Reshaping a nanobody against a bacterial gamma-glutamylcyclotransferase

The surface this nanobody covers combines a short helix near the target's C-terminus, an exposed strand, and a stretch where another strand runs into a loop. It belongs to a putative bacterial gamma-glutamylcyclotransferase.

Target sequence: MNKLFVYGTLVPGRANEHWLKNIGGTFTPATLYGVLIADGWGAAQGYPAILPCEPDSGVGEAVAGVVFASDELPAHWRALDDFEGEGYERIKVRVRLDDGTLDEAWVYALRVDDERRAKLLAGELD

Starting nanobody: QVQLVESGGGSVQAGGSLRLSCAASGRTDSIVANAWFRQAPGKERENVAVISKSGGYTYYAESVKGRFTISRDNAKNTVYLQMNSLKPEDTAVYYCAAYSLVILDDGLQYLKTYWGQGTQVTVSS

Co-folded model of the target and the binder:
Amino acid sequence: MNKLFVYGTLVPGRANEHWLKNIGGTFTPATLYGVLIADGWGAAQGYPAILPCEPDSGVGEAVAGVVFASDELPAHWRALDDFEGEGYERIKVRVRLDDGTLDEAWVYALRVDDERRAKLLAGELD
Amino acid sequence: QVQLVESGGGSVQAGGSLRLSCAASGRTDSIVANAWFRQAPGKERENVAVISKSGGYTYYAESVKGRFTISRDNAKNTVYLQMNSLKPEDTAVYYCAAYSLVILDDGLQYLKTYWGQGTQVTVSS
Repeated sequence: MNKLFVYGTLVPGRANEHWLKNIGGTFTPATLYGVLIADGWGAAQGYPAILPCEPDSGVGEAVAGVVFASDELPAHWRALDDFEGEGYERIKVRVRLDDGTLDEAWVYALRVDDERRAKLLAGELD
Repeated sequence: QVQLVESGGGSVQAGGSLRLSCAASGRTDSIVANAWFRQAPGKERENVAVISKSGGYTYYAESVKGRFTISRDNAKNTVYLQMNSLKPEDTAVYYCAAYSLVILDDGLQYLKTYWGQGTQVTVSS
């Protein structure tokens, strides 16, 4: 699967957009439902993160982003993984496109422990 | 699959106490966190409290902080909400939720939420 959902600094128009533009591919608007980490912890370090969940979970929000699709992604996964660092993991998620269809993509999600997961589900900011 | 059964609701006078229970059965090992929500007539469902799987982290909505206590007994697969100093504003249907981490064979990953049926709490003046 050669698709990556991005919503942080890799989004077109953001500080690191050139990484994905240089790979070459297409950007399609999409949403991923989940809980977004507060800016005081992950955003200040350039590590926006999301905990994917179902819309009927009583928490979370639709997070707007883009799906980057490219047949060249396999050659770049190692560099992207290094950029995101060991605190993140690439997980497969379901996203919703603007036409209402569902698609699957990779996303970089923050590795979370028991306490951090519960904080995210509570909607607490760090 | 996870099934949740709430109990302990009822009617009390203001200032009284109730203890809600949420018993889980099925694939309970996949549960990574639990919560209580409530919905009053004409209002949206709101989070009341959250507890981590270990019990080491708890959260309370400001409206219940200091009056409600969430706890868990992992040997019984049960989560509790101790509600003290109840007010008429606490009148609502209370729902427990369990969050399970799902990872499918193709690697698709998400939290799945299971809900109980709800239990009515009525606090009279």

Numbering runs sequentially along each chain, without an antibody scheme. At the start, the binder's CDR2 lies against the target helix around D114 to A122, while CDR3 makes backbone hydrogen bonds with the target's K92, P52 and E54. Nothing here is measured in a lab: the structures and the effect of every change are computer predictions. Each mutant is compared with the parent sequence, meaning the best design so far, and all substitutions are in the binder.

What does G107D do in CDR3? It is disfavored by the calculation. Glycine and aspartate both only graze the target's K92, so the new negative charge gains no salt bridge. The contacts don't explain the loss, though the loop may depend on glycine's backbone freedom.

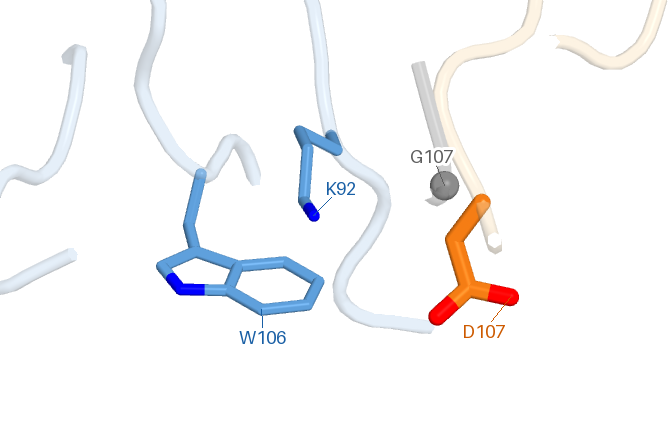
G107D beside the target's K92 and W106, with the old side chain in gray, the new one in orange and target residues in blue. Here and below, any dashes link polar atoms that lie close in one sampled model; the text follows the consensus of the predictions, so the two can differ.

How do Y99R and K112L fare together in CDR3? The calculation strongly disfavors them, and the mutant cannot be placed reliably on the target. In the parent, Y99 touches the target's L121 and hydrogen bonds to the backbone of its S57, while K112 forms a salt bridge with the target's E54. Putting a charge beside a leucine and removing a charge partner could each be costly.

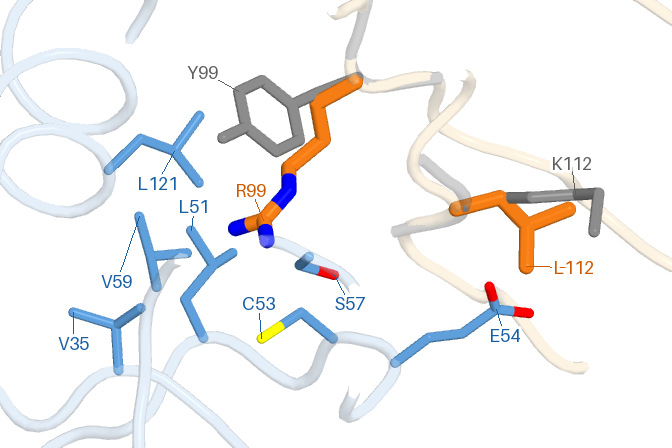
Y99R and K112L laid onto the parent's pose, near target residues including E54, S57 and L121.

What about Y99E, L108T and T113A, all in CDR3? This combination is also strongly disfavored, leaving the binding mode uncertain. The parent's L108 lies across the target's K92, V93 and R94, and its T113 rests against the target's S57. Both become smaller as position 99 turns acidic, so lost nonpolar contact is a plausible cause, though no single substitution can be blamed.

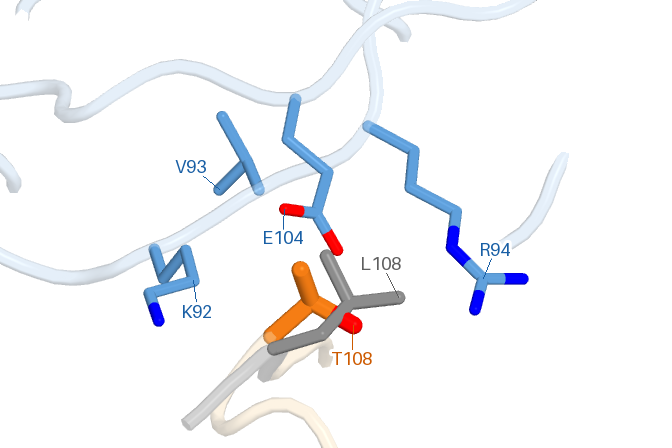
L108T with the target's K92, V93, R94 and E104.

Can Y59N in CDR2 be paired with G107S? The pair is heavily disfavored by the calculation, which finds no dependable complex. The parent's Y59 covers the target's A122 and E124, a surface that a short, polar asparagine may cover poorly. The binder also loses G107 again, which could contribute.

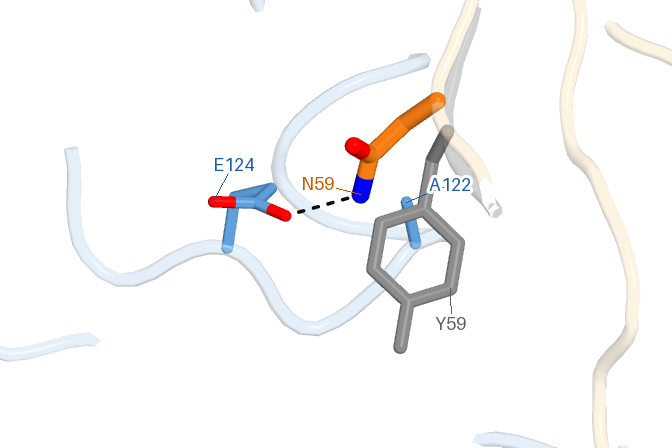
Y59N with the target's A122 and E124.

What happens with two new tyrosines, S52Y in CDR2 and G107Y? They are strongly disfavored, and no convincing arrangement emerges. In the parent, S52 sits just at the edge of contact with the target's D114 and A118, and G107 with its K92. Light contact need not mean spare room, and either ring might crowd its surroundings.

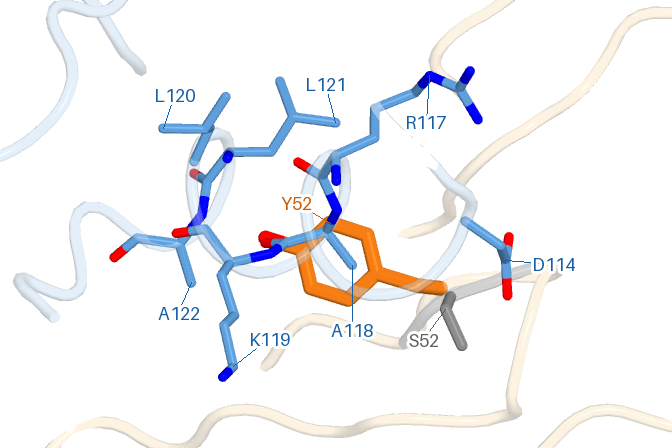
S52Y laid onto the parent's pose, beside the target helix from D114 to A122.

And if S52Y comes with D106E and Q109L in CDR3? Again the calculation strongly disfavors the mutant and cannot settle its position. The parent's D106 and Q109 both hydrogen bond to the target's K92 through their backbones, and Q109 also touches its I91. Such bonds can in principle survive a side-chain change. S52Y is a suspect, being shared with the previous mutant, but it is not isolated here.

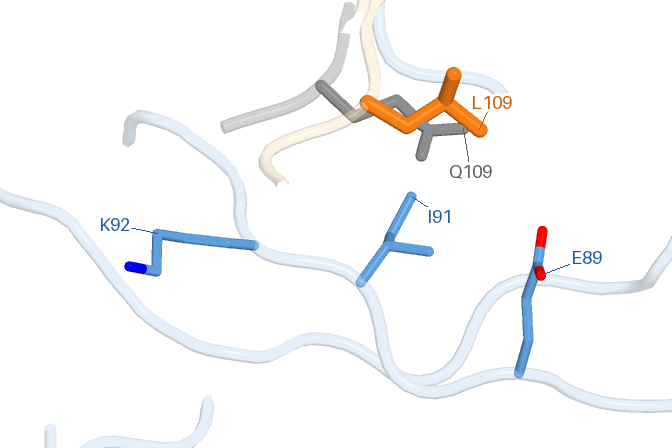
Q109L laid onto the parent's pose, with the target's E89, I91 and K92.

What does Y99L do alone? It is favored by the calculation and becomes the parent sequence. Leucine gives up tyrosine's hydrogen bond to the target's S57, keeps contact with L121 and reaches R117. The binder's V32, A33 and A35 gain contacts with the target's D114, A118 and L121, respectively, although its K53 and S54 lose their hydrogen bonds to D114. A compact hydrophobic side chain seems to let this face of the nanobody settle against the helix.

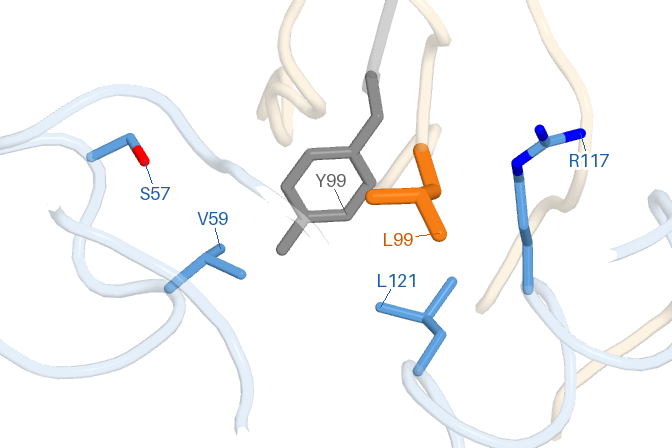
Y99L among the target's S57, V59, R117 and L121.

How does the new parent take S52P and T113S? The result is strongly disfavored, with no trustworthy placement. Neither original residue contributes much directly: S52 only brushes the target's A118, and T113 has no consistent partner. The contacts therefore leave the loss unexplained, although proline could distort the CDR2 backbone.

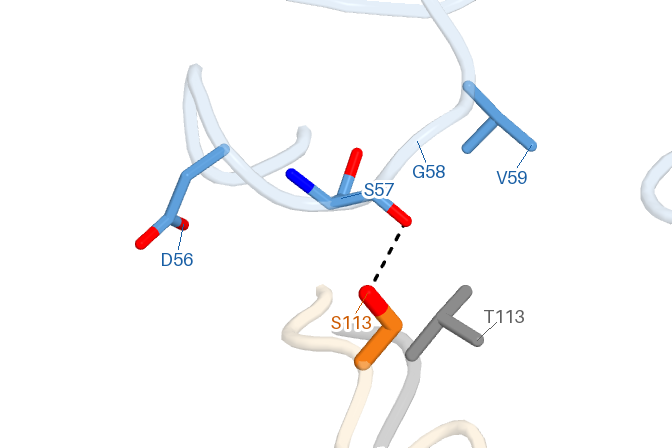
T113S near the target's D56, S57, G58 and V59.

What comes of combining Y59L with L101Y and L111Y in CDR3? The calculation favors this mutant, and all three substitutions are carried forward. Y111 keeps the backbone hydrogen bonds to the target's P52 and E54 and the contact with C53. It also reaches L51, R117 and L120 and hydrogen bonds to R117, a good use of a nonpolar ring with a polar tip.

Meanwhile, the binder's L59 retains the target's E124 but lets go of A122, and Y101 trades a faint contact with R117 for one with I91. Y111 looks like the main contributor, but that is an inference, since the three arrive together.

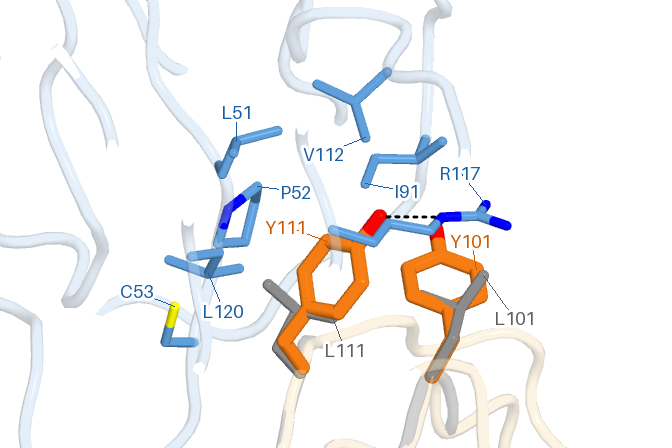
L111Y and L101Y with target residues including L51, C53, I91, R117 and L120.

What if L99Y restores the original tyrosine in this background? The reversal is disfavored by the calculation. Leucine touches the target's R117, L120 and L121, whereas tyrosine touches L121 and A122. The binder's A33 and A35 also lose L121, and new contacts with the target's L125 evidently don't compensate. Leucine has now been preferred in two backgrounds, probably because it fits the helix face more closely.

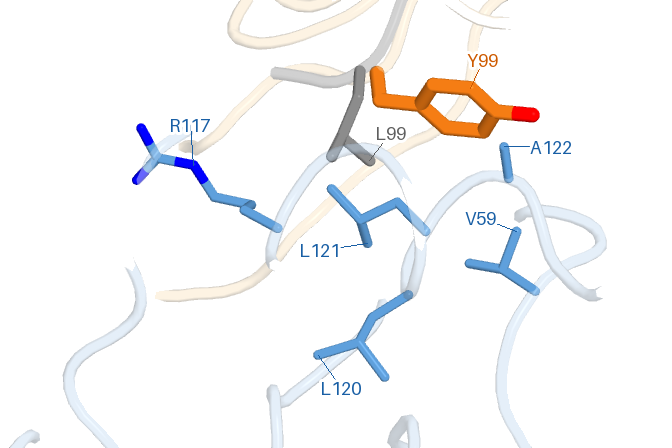
L99Y with the target's V59, R117, L120, L121 and A122.

How does S52I fare by itself? The calculation disfavors it. Isoleucine adds the target's R117 and A118 to serine's contact with D114, but the binder's A33 loses A118 and L121, and its V50 loses L121. The branched side chain may prop the helix away from its other partners, so a local gain comes at the expense of the wider fit.

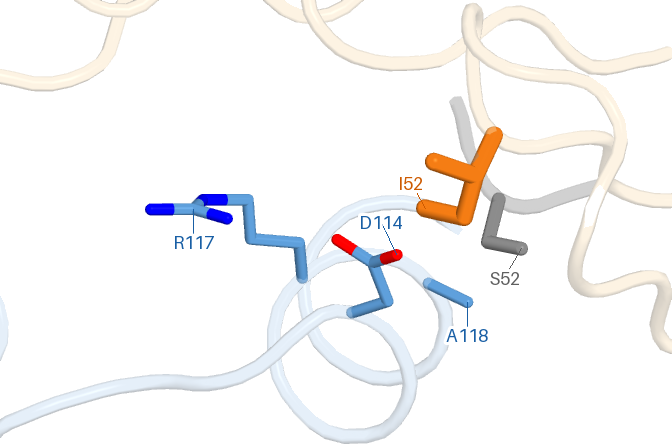
S52I against the target's D114, R117 and A118.

What is the effect of A35G in CDR1 together with L108I? The pair is favored, and both substitutions join the parent sequence. I108 covers the same target residues as leucine did: K92, V93, R94 and E104. Without its methyl group, position 35 hardly reaches the target's L121, which loses the binder's A33 but gains framework residue F37. The binder's D106 also acquires a salt bridge with the target's R94. A subtle repacking may explain the gain, but neither substitution can claim it alone.

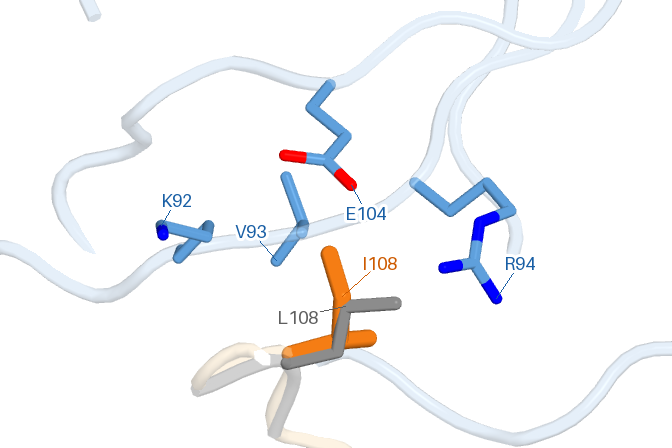
L108I over the target's K92, V93, R94 and E104.

What about V32Y in CDR1 with L99W and Y111V? These are strongly disfavored by the calculation. Y32 spreads further along the target helix than valine does, but W99 gives up R117 and L120, touching V59 and L121 instead. V111 keeps its backbone bonds and the target's C53 while losing L51, L120 and R117, including the side-chain hydrogen bond. With positions 99 and 111 both withdrawn from the target's R117 and L120, the center of the interface probably suffers.

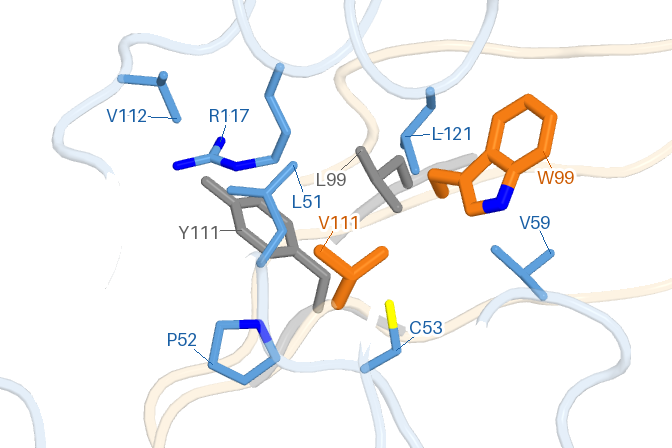
Y111V and L99W with target residues including L51, C53, V59, R117 and L121.

What does the single substitution T113Y do? It is favored by the calculation and is kept. Threonine only skims the target's V59 and L121, whereas tyrosine rests against both, and the binder's A33 regains L121. The longer aromatic side chain appears to cover a hydrophobic patch that threonine can hardly reach.

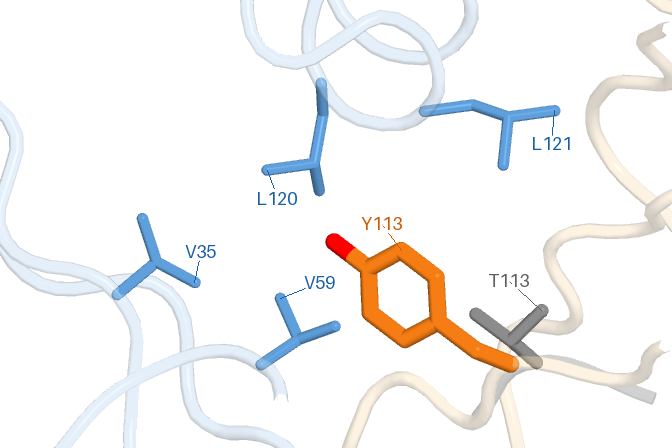
T113Y with the target's V35, V59, L120 and L121.

Does Y57F in CDR2 make a difference? The calculation is essentially indifferent, so the parent keeps its tyrosine. Both rings lie against the target's E115, A118 and K119. The starting design's hydrogen bond from Y57 to the target's E124 has already been lost, which may be why the hydroxyl is dispensable.

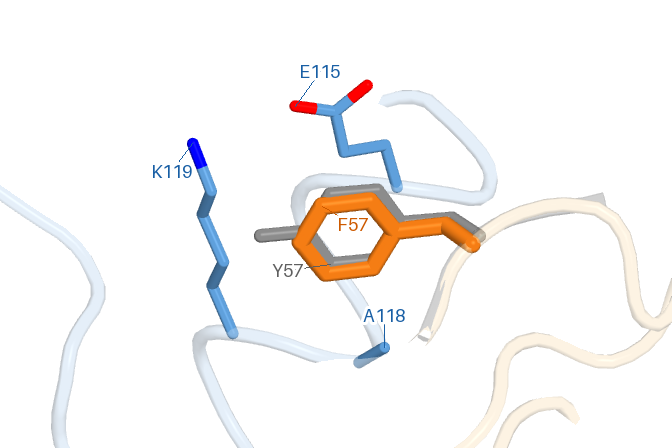
Y57F against the target's E115, A118 and K119.

How do L99W, D106Q and Y110N work together in CDR3? The calculation strongly disfavors them and yields no reliable complex. The mutant replaces the leucine facing the target's R117, L120 and L121, removes the charge that pairs with its R94, and takes away a ring lying along its P52, C53 and E54. Any of these could matter, and easing the possible repulsion between the binder's D106 and the target's E104 does not rescue the combination.

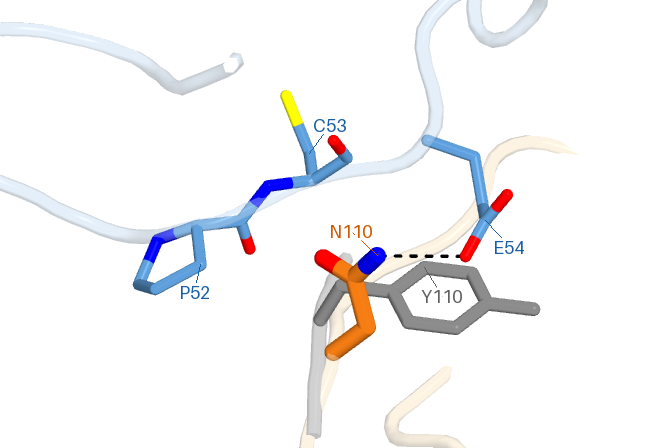
Y110N beside the target's P52, C53 and E54.

The best design overall is the T113Y mutant, which carries A35G, Y59L, Y99L, L101Y, L108I, L111Y and T113Y. The calculation favors it strongly over the start and predicts its interface with confidence.

Final nanobody: QVQLVESGGGSVQAGGSLRLSCAASGRTDSIVANGWFRQAPGKERENVAVISKSGGYTLYAESVKGRFTISRDNAKNTVYLQMNSLKPEDTAVYYCAALSYVILDDGIQYYKYYWGQGTQVTVSS

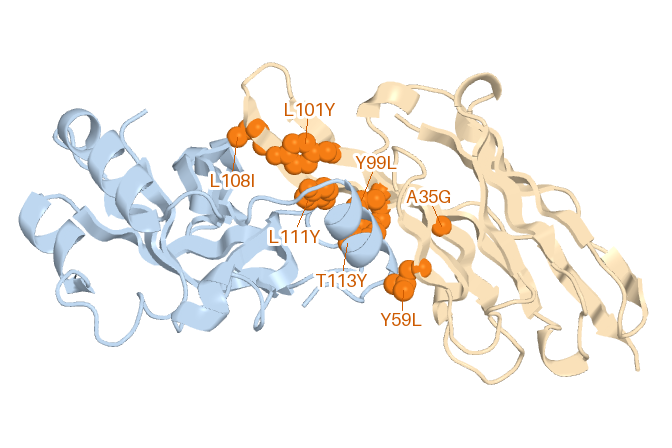
The final complex, with the target in pale blue, the binder in pale orange and the side chains that differ from the start as orange spheres.

So what does this target want? Above all, the predictions favor close hydrophobic contact around its R117, L120 and L121. On the binder, that means a compact leucine at 99 and a tyrosine at 113 reaching the target's V59 and L121. Tyrosine at 111, though never tested alone, links the helix to the target's L51 and C53. Either tyrosine or phenylalanine serves at binder position 57.

Around this core, the favored design uses an aliphatic side chain at 108 over the target strand, a ring at 110, and CDR3 backbone hydrogen bonds to the target's K92, P52 and E54. Binder residues D106 and K112 pair with the target's R94 and E54, while small, polar S52 and S54 hydrogen bond to its D114 in the final model.

The predictions argue against isoleucine at binder position 52, aspartate in place of G107, and tyrosine at 99. With less certainty, because they appear only in combinations, they also discourage tyrosine or proline at 52, other replacements for G107, a charge or tryptophan at 99, and smaller side chains at 108, 110 and 111.